Student: The target's only tryptophan lies in a loop, at a site otherwise made mostly of helix. What protein is this, and what is the binder?

Tutor: It is L-dopachrome isomerase from Sedentaria, possibly just one domain of it, and the binder is an antibody Fv. The structures and binding changes we discuss are a computer model's forecasts, not laboratory observations.

Student: These are the sequences I have.

Target: MPQFIINTNVPKAEIPPNMMAEVSELVSKLVGKPETYVATHVLPDQLMTFGGTTGRCALCTLYCIGKIGQEENKRYTAALMEKINRELKIDVDRMYIYYVDQERANVGWNGTTFA

Starting antibody: VH: EVQLQQSGAELVKPGASVKLSCTASGFTFTKHYIHWVKQRPEQGLEWIGRIYPFRGPARYDPKFQGKATITADTSSNSAYLQVSSLTSEDTAVYYCARMPESDTDQGYWGQGTSVTVSS VL: DIQMTQTTSSLSASLGDRVTISCRASQDVYKYVNWYQQKPDGTVKLLIYYTNKLQSGVPSRFSGSGSGTDYSLTISNLEQEDVATYFCQQFIITPVTFGGGTKLEIK

Computed backbone of the complex, before any changes:
């Protein structure tokens, strides 16, 4: 089920208060799964470089059972990077998003798996 | 056949509250968002909020935060909109709708409920 | 918030015409755009979802197109029953927002 993780060197105090809710909804829309199954996680204040420099950057991962593929990932990348750029002022050439297509049997929730 | 059947017209006094209902049939109620939309006389459509009946909470347009409360009852396949502290600005038709949430989901609207706020 | 703009508030056309109603988003909405018809009696129906997909039961003379910030609804072979107000809507993120509407009349 959708999990979106953002590691960034942006300070916690600079994370907009509504960003988590808006990213949660955006992920839900992009992958076409109800928001009730979406988890989002921002890890601020991280020791990070990108291209050998310490300017604002992010390393992100999107996990999902299905809905991961060549064309879908292009659409997700465009939308998610634009959102992160607006919210955190991180240039889109200073982010990576890695996409993970999960197996149903390997995702636990509510005392069982999605198998 | 997918249907959203809304409750009947309401005539209410300023300062009161009203609770409108929307009963779903022909689809799995717990697996689709239910949206509420306001339309004042001769005005456009204005989104109030939505709920996923399996699990809340509802999301709202900030303009309706504290003014509108959206709930769902899975046992009766019904969603509800409560509008509090009514004023003349709340005189409107209120629609419930199942709206597309993806590139493969379809949408259906209720018939609307007229609410008139009058002293 | 994403604003949806329909600059044409009313439109007059003849039976059998092809009409195009435009809608512009304040930012990229990635084709997450719907089109609705509201009849004079207040009845609202979905016509087109996700830019160009036809809702079940809607005549094929309705079609949609667009990308980025620019979207349109096209009605070919206009019929009397098409007298209505047409709204675009983005659904990529909340608050969900509608265009101001385009009222279509038959002259």
């Amino acid at each position: 089920m959708p999990q979106f993780i953002i590691n960034t060197n942006v300070p916690k105090a600079e994370i907009p208060p509504n960003m988590m809710a808006e990213v949660s909804e955006l992920v839900s829309k992009l992958v076409g799964k109800p928001e009730t199954y979406v988890a989002t996680h921002v890890l601020p204040d991280q020791l990070m470089t990108f291209g050998g420099t310490t300017g604002r950057c992010a390393l992100c991962t999107l996990y999902c059972i299905g809905k991961i593929g060549q064309e879908e990932n292009k659409r997700y990348t465009a939308a998610l990077m634009e959102k992160i750029n607006r919210e955190l002022k991180i240039d889109v050439d200073r982010m990576y998003i890695y996409y993970v297509d999960q197996e149903r049997a390997n995702v636990g929730w509510n005392g069982t798996t999605f198998a | 056949e997918v249907q959203l059947q809304q409750s009947g017209a309401e005539l209410v006094k300023p300062g009161a509250s009203v609770k409108l209902s929307c009963t779903a049939s022909g689809f799995t109620f717990t697996k689709h968002y239910i949206h509420w939309v306001k339309q004042r006389p001769e005005q456009g459509l204005e989104w109030i909020g939505r709920i996923y009946p399996f699990r809340g909470p509802a999301r709202y347009d900030p303009k309706f935060q504290g003014k509108a409360t959206i709930t769902a009852d899975t046992s009766s396949n019904s969603a509800y909109l409560q509008v509090s502290s009514l004023t003349s600005e709340d005189t409107a038709v209120y629609y419930c709708a199942r709206m597309p949430e993806s590139d493969t989901d379809q949408g259906y609207w209720g018939q609307g409920t007229s609410v008139t706020v009058s002293s | 918030d994403i604003q949806m703009t329909q600059t044409t508030s009313s439109l007059s056309a003849s039976l059998g015409d092809r009409v195009t109603i435009s809608c512009r988003a304040s930012q990229d909405v990635y084709k997450y755009v719907n089109w609705y018809q509201q009849k004079p009696d207040g009845t609202v129906k979905l016509l087109i979802y996700y830019t160009n997909k036809l809702q079940s039961g809607v005549p094929s003379r309705f079609s949609g197109s667009g990308s980025g910030t620019d979207y349109s609804l096209t009605i070919s072979n206009l019929e009397q029953e098409d007298v209505a107000t047409y709204f675009c809507q983005q659904f990529i993120i909340t608050p969900v927002t509608f265009g101001g509407g385009t009222k279509l009349e038959i002259k």

How do we refer to their residues?

Tutor: H: marks the heavy chain, L: the light chain, and target residues have no prefix. Numbering is sequential along each chain and follows no antibody scheme. Each variant is compared with the parent sequence, meaning the best design so far.

Student: The first variant pairs L:Tyr32Phe in CDR-L1 with L:Ile92Leu in CDR-L3. What do the old residues touch?

Tutor: We can't say, because the starting antibody has no reliable placement on the target. The pair is expected to help, and it becomes the parent sequence. L:Phe32 rests against Lys29 and Leu30, and L:Leu92 against Leu26. Nonpolar side chains plausibly suit this stretch of helix, though neither swap can be credited alone.

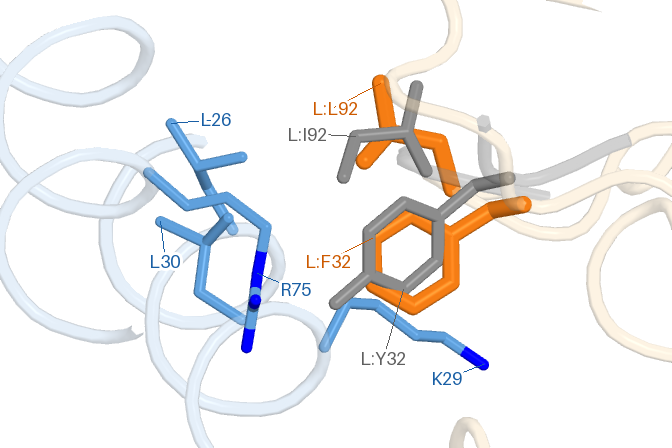
L:Tyr32Phe and L:Ile92Leu are shown near Leu26, Lys29, Leu30 and Arg75, with old side chains gray, new ones orange and target residues blue. In every panel, a dashed line is a polar contact in that particular model; the discussion ignores those that don't recur across predictions.

Student: What about L:Leu92Trp, at the residue now touching Leu26?

Tutor: That is expected to hurt badly. The antibody no longer settles into a dependable position, perhaps because the indole is too bulky for the space leucine fills.

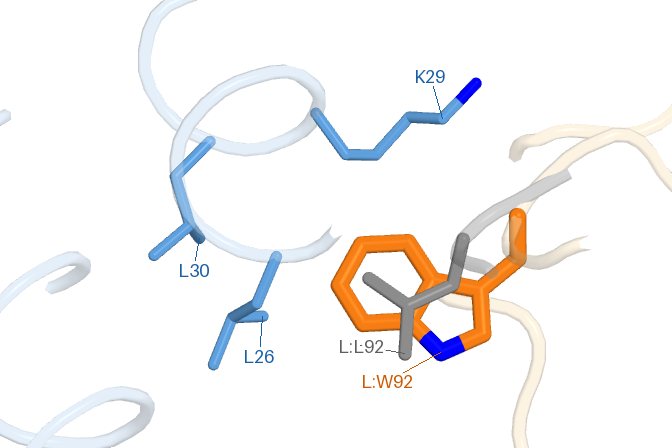
L:Leu92Trp is shown with Leu26, Lys29 and Leu30.

Student: L:Thr94, also in CDR-L3, lies against Glu25 and hydrogen-bonds to it. How does L:Thr94Val fare?

Tutor: Expect it to hurt a great deal, with no trustworthy pose remaining. Valine has nearly threonine's shape but lacks the hydroxyl, so the hydrogen bond to Glu25 is probably what matters.

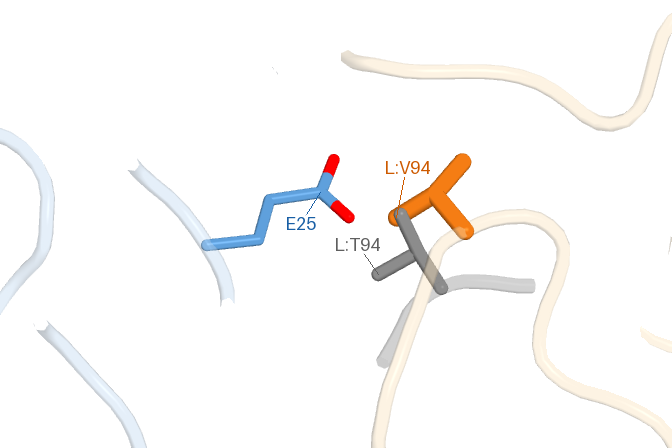
L:Thr94Val is shown with Glu25.

Student: Suppose we combine L:Ile93Leu with L:Thr94Ser. The threonine has that bond, while the isoleucine only grazes Glu25.

Tutor: Together they are expected to help, and both are carried forward. L:Leu93 lies against Glu25 and Leu26, and L:Ser94 bonds to Glu25 through both side chain and backbone. Keeping the hydroxyl while removing the branching near the backbone may let the loop sit closer.

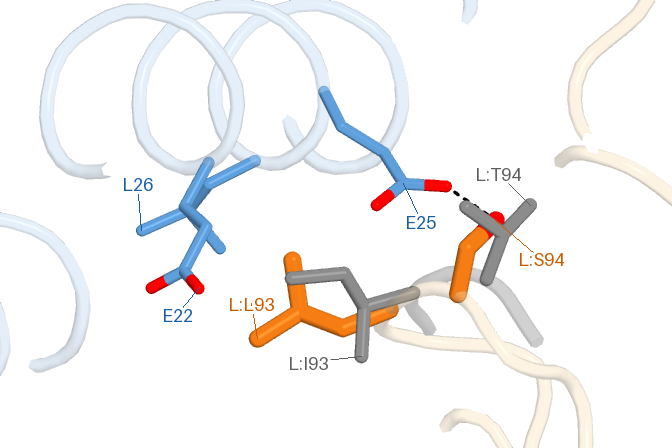
L:Ile93Leu and L:Thr94Ser are shown with Glu22, Glu25 and Leu26.

Student: Next come H:Arg55Pro in CDR-H2 and L:Tyr50Arg in CDR-L2. The arginine contacts Thr36, and the tyrosine brushes Arg75.

Tutor: This variant is expected to hurt. Proline still meets Thr36, but L:Arg50 puts a positive charge near Arg75. Although L:Leu93 gains Glu22, H:Phe54 loses Trp109 and L:Tyr30 loses Ala78. Charge repulsion, a reshaped CDR-H2 or both could be responsible.

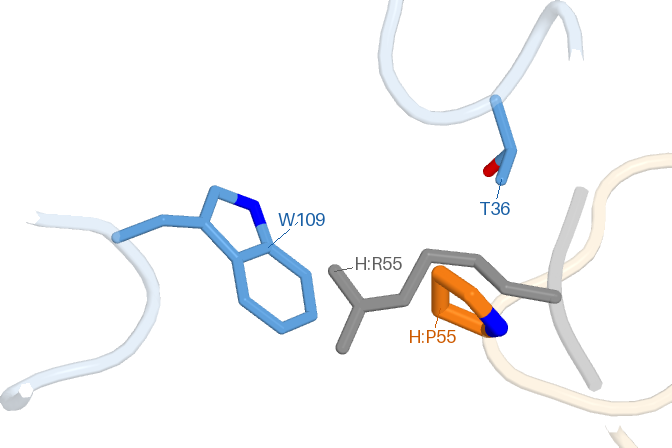
H:Arg55Pro is shown with Thr36 and Trp109.

Student: And L:Leu93Arg with L:Ser94Glu? Those positions cover Glu25 and Leu26 and supply the two hydrogen bonds to Glu25.

Tutor: They are expected to hurt severely, and the model cannot place the antibody with confidence. Glutamate would set a negative charge beside Glu25 in place of a hydrogen-bond donor. That is a likely cause, but the arginine may contribute.

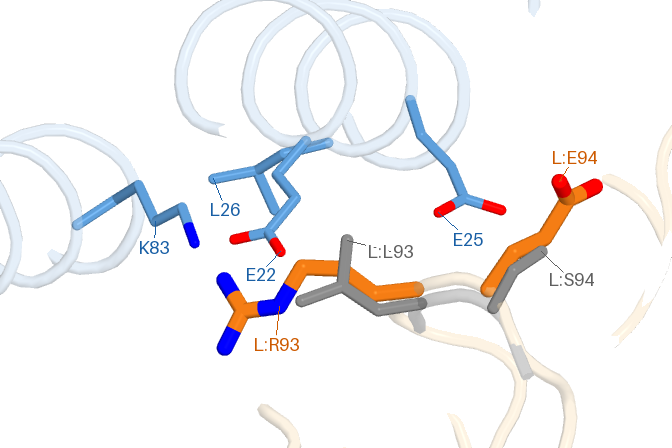
L:Leu93Arg and L:Ser94Glu are overlaid on the parent sequence's pose, with Glu22, Glu25, Leu26 and Lys83.

Student: H:Tyr52 in CDR-H2 sits on Pro34 and Thr36. L:Phe91 in CDR-L3 leans on Lys29 and bonds to it through the backbone. What do H:Tyr52Trp and L:Phe91Tyr do?

Tutor: We expect the combination to hurt. L:Tyr91 keeps the same contacts and H:Trp52 adds Tyr37, but H:Arg59 loses its hydrogen bond to the Ala21 backbone. The larger ring may nudge the heavy chain out of position, though the two swaps can't be separated.

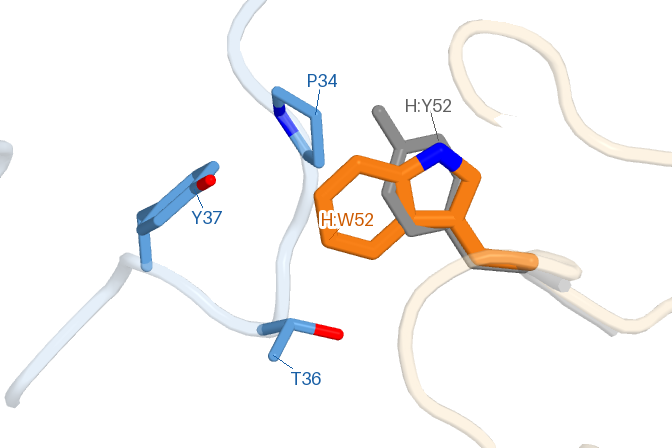
H:Tyr52Trp is shown with Pro34, Thr36 and Tyr37.

Student: H:Asp103 in CDR-H3 has no lasting contact with the target. What happens with H:Asp103Glu?

Tutor: It is expected to make little difference, so the parent sequence stays. The longer side chain just reaches Arg75, probably too glancingly for the opposite charges to count.

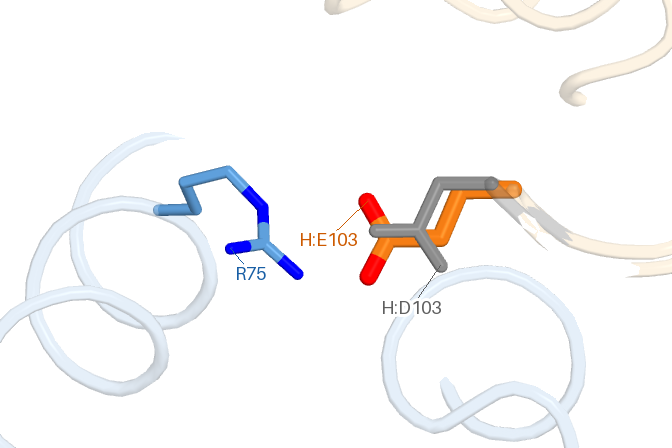
H:Asp103Glu is shown with Arg75.

Student: Now take H:Arg55Pro with L:Phe32Tyr. The arginine is on Thr36, and the phenylalanine on Lys29 and Leu30.

Tutor: These are expected to hurt. The tyrosine keeps both contacts and adds hydrogen bonds to Arg75 and the Lys29 backbone, and proline retains Thr36. However, H:Tyr52 loses Thr36 and H:Phe54 loses Trp109. Both variants with this proline lose Trp109, which suggests it distorts CDR-H2, but it never appears alone.

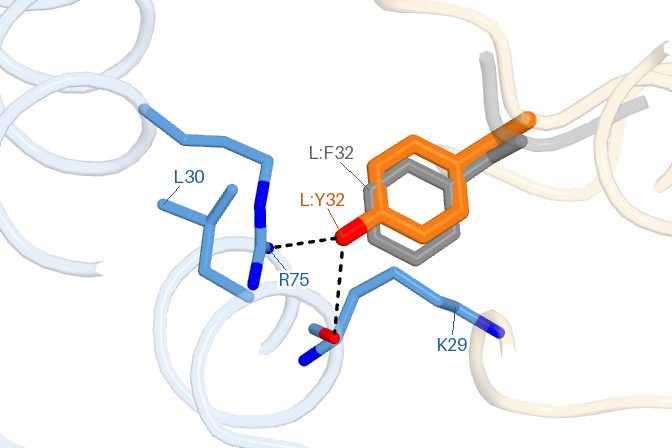
L:Phe32Tyr is shown with Lys29, Leu30 and Arg75.

Student: What if H:Tyr52Leu is the only swap, replacing the ring on Pro34 and Thr36?

Tutor: On its own it is expected to hurt. Leucine misses Pro34 and scarcely reaches Thr36, and H:Phe54 comes off Trp109. H:Arg59 gains a salt bridge to Glu25 but loses its packing there and its bond to Ala21. The tyrosine ring seems both to cover Pro34 and to steady its neighbors.

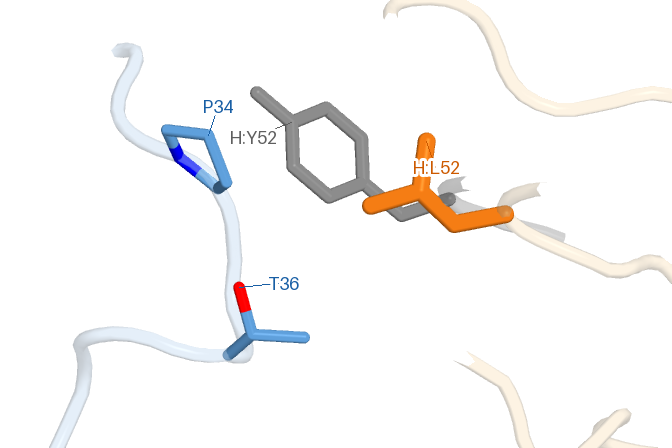
H:Tyr52Leu is shown with Pro34 and Thr36.

Student: L:Val96 in CDR-L3 makes no consistent target contact. How about L:Val96Tyr?

Tutor: This swap is expected to help, and it joins the parent sequence. The tyrosine hydrogen-bonds to Glu25 and lies against both Glu25 and Lys29. It apparently spans a gap that valine cannot, offering a hydroxyl to the carboxylate and a ring to the lysine's hydrocarbon chain.

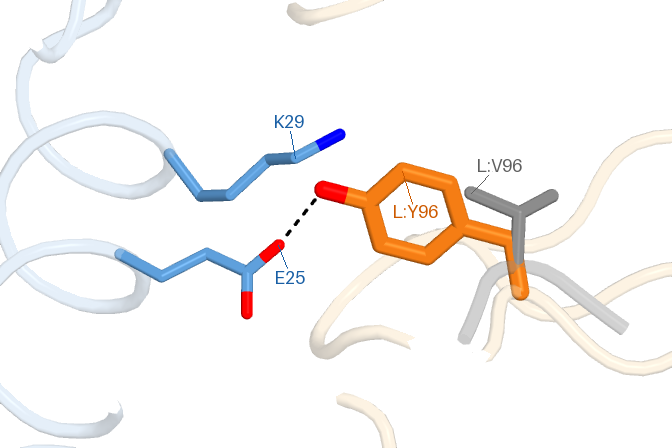
L:Val96Tyr is shown with Glu25 and Lys29.

Student: In CDR-L1, L:Gln27 skims Arg86, while L:Tyr30 contacts Ala78, Ala79 and Glu82, with a hydrogen bond to Glu82. What follows from L:Gln27Glu and L:Tyr30Ile?

Tutor: The two are expected to help, and both are kept. L:Glu27 still only skims Arg86, and L:Ile30 lightly touches Leu26 and Ala79. H:Tyr33 gains Pro34 and L:Leu93 gains Glu22, while L:Phe32 loses Leu30, and L:Leu92 and L:Leu93 lose Leu26. The antibody seems to shift a little, but the contacts don't clearly explain the gain.

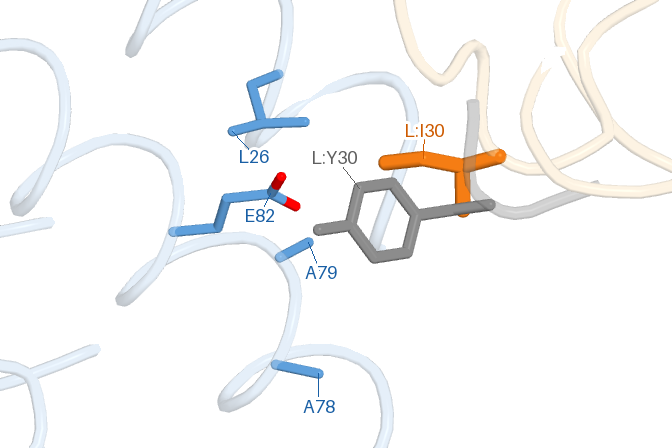
L:Tyr30Ile is shown with Leu26, Ala78, Ala79 and Glu82.

Student: Consider H:Tyr52Gln with L:Phe91Asn. The tyrosine still covers Pro34 and Thr36, and the phenylalanine has its backbone bond to Lys29.

Tutor: Here the swaps are expected to hurt greatly. The backbone bond survives and glutamine meets Thr36, but the contact with Pro34 is gone. Losing two aromatic rings may also leave the loops less well supported, and either swap could dominate.

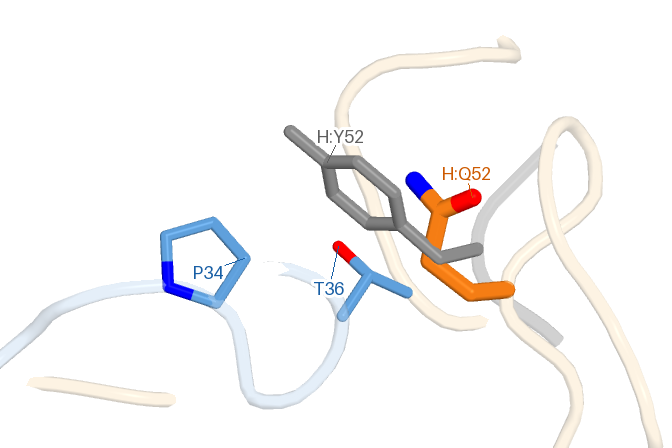
H:Tyr52Gln is shown with Pro34 and Thr36.

Student: H:Phe54 rests on Trp109, and L:Leu92 now on Lys29. What of H:Phe54Tyr with L:Leu92Pro?

Tutor: That pairing is expected to hurt substantially. Tyrosine keeps Trp109 and L:Phe91 regains packing on Lys29, but proline makes only faint contact with Glu25 and Lys29. It may bend CDR-L3 unfavorably as well, although the added hydroxyl on H:Tyr54 can't be ruled out.

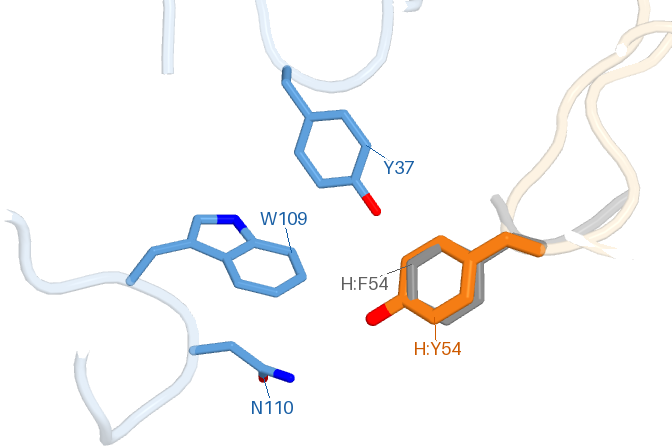
H:Phe54Tyr is shown with Tyr37, Trp109 and Asn110.

Student: Which design comes out best overall?

Tutor: The one carrying L:Gln27Glu, L:Tyr30Ile, L:Tyr32Phe, L:Ile92Leu, L:Ile93Leu, L:Thr94Ser and L:Val96Tyr, with the heavy chain unchanged. It is predicted to bind far better than the starting antibody, with moderate confidence in the interface.

Final antibody: VH: EVQLQQSGAELVKPGASVKLSCTASGFTFTKHYIHWVKQRPEQGLEWIGRIYPFRGPARYDPKFQGKATITADTSSNSAYLQVSSLTSEDTAVYYCARMPESDTDQGYWGQGTSVTVSS VL: DIQMTQTTSSLSASLGDRVTISCRASEDVIKFVNWYQQKPDGTVKLLIYYTNKLQSGVPSRFSGSGSGTDYSLTISNLEQEDVATYFCQQFLLSPYTFGGGTKLEIK

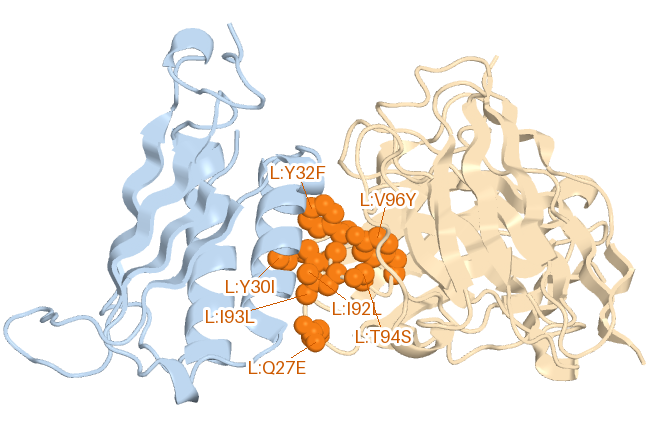
The final complex is shown with the target pale blue, the antibody pale orange and the side chains that differ from the start as orange spheres.

Student: So what does this target want from a binder?

Tutor: The predictions favor a grip centered on Glu25 and Lys29. Glu25 takes hydrogen bonds from the hydroxyls of L:Ser94 and L:Tyr96, and both Glu25 and Glu35 form salt bridges with H:Arg50 and H:Arg59. Lys29 pairs with H:Glu101, bonds to the backbone of L:Phe91, and is flanked by L:Phe32, L:Leu92 and L:Tyr96. L:Leu93 covers Glu22 and Glu25. Beyond that helix, aromatic rings are favored: H:Tyr33 and H:Tyr52 on Pro34, and H:Phe54 on Trp109.

The predictions argue against removing the hydroxyl at L:94, putting tryptophan at L:92, or trading H:Tyr52 for leucine. From paired swaps, and so less certainly, they also discourage other replacements at H:52, proline at H:55 or L:92, and like charges beside Glu25 or Arg75.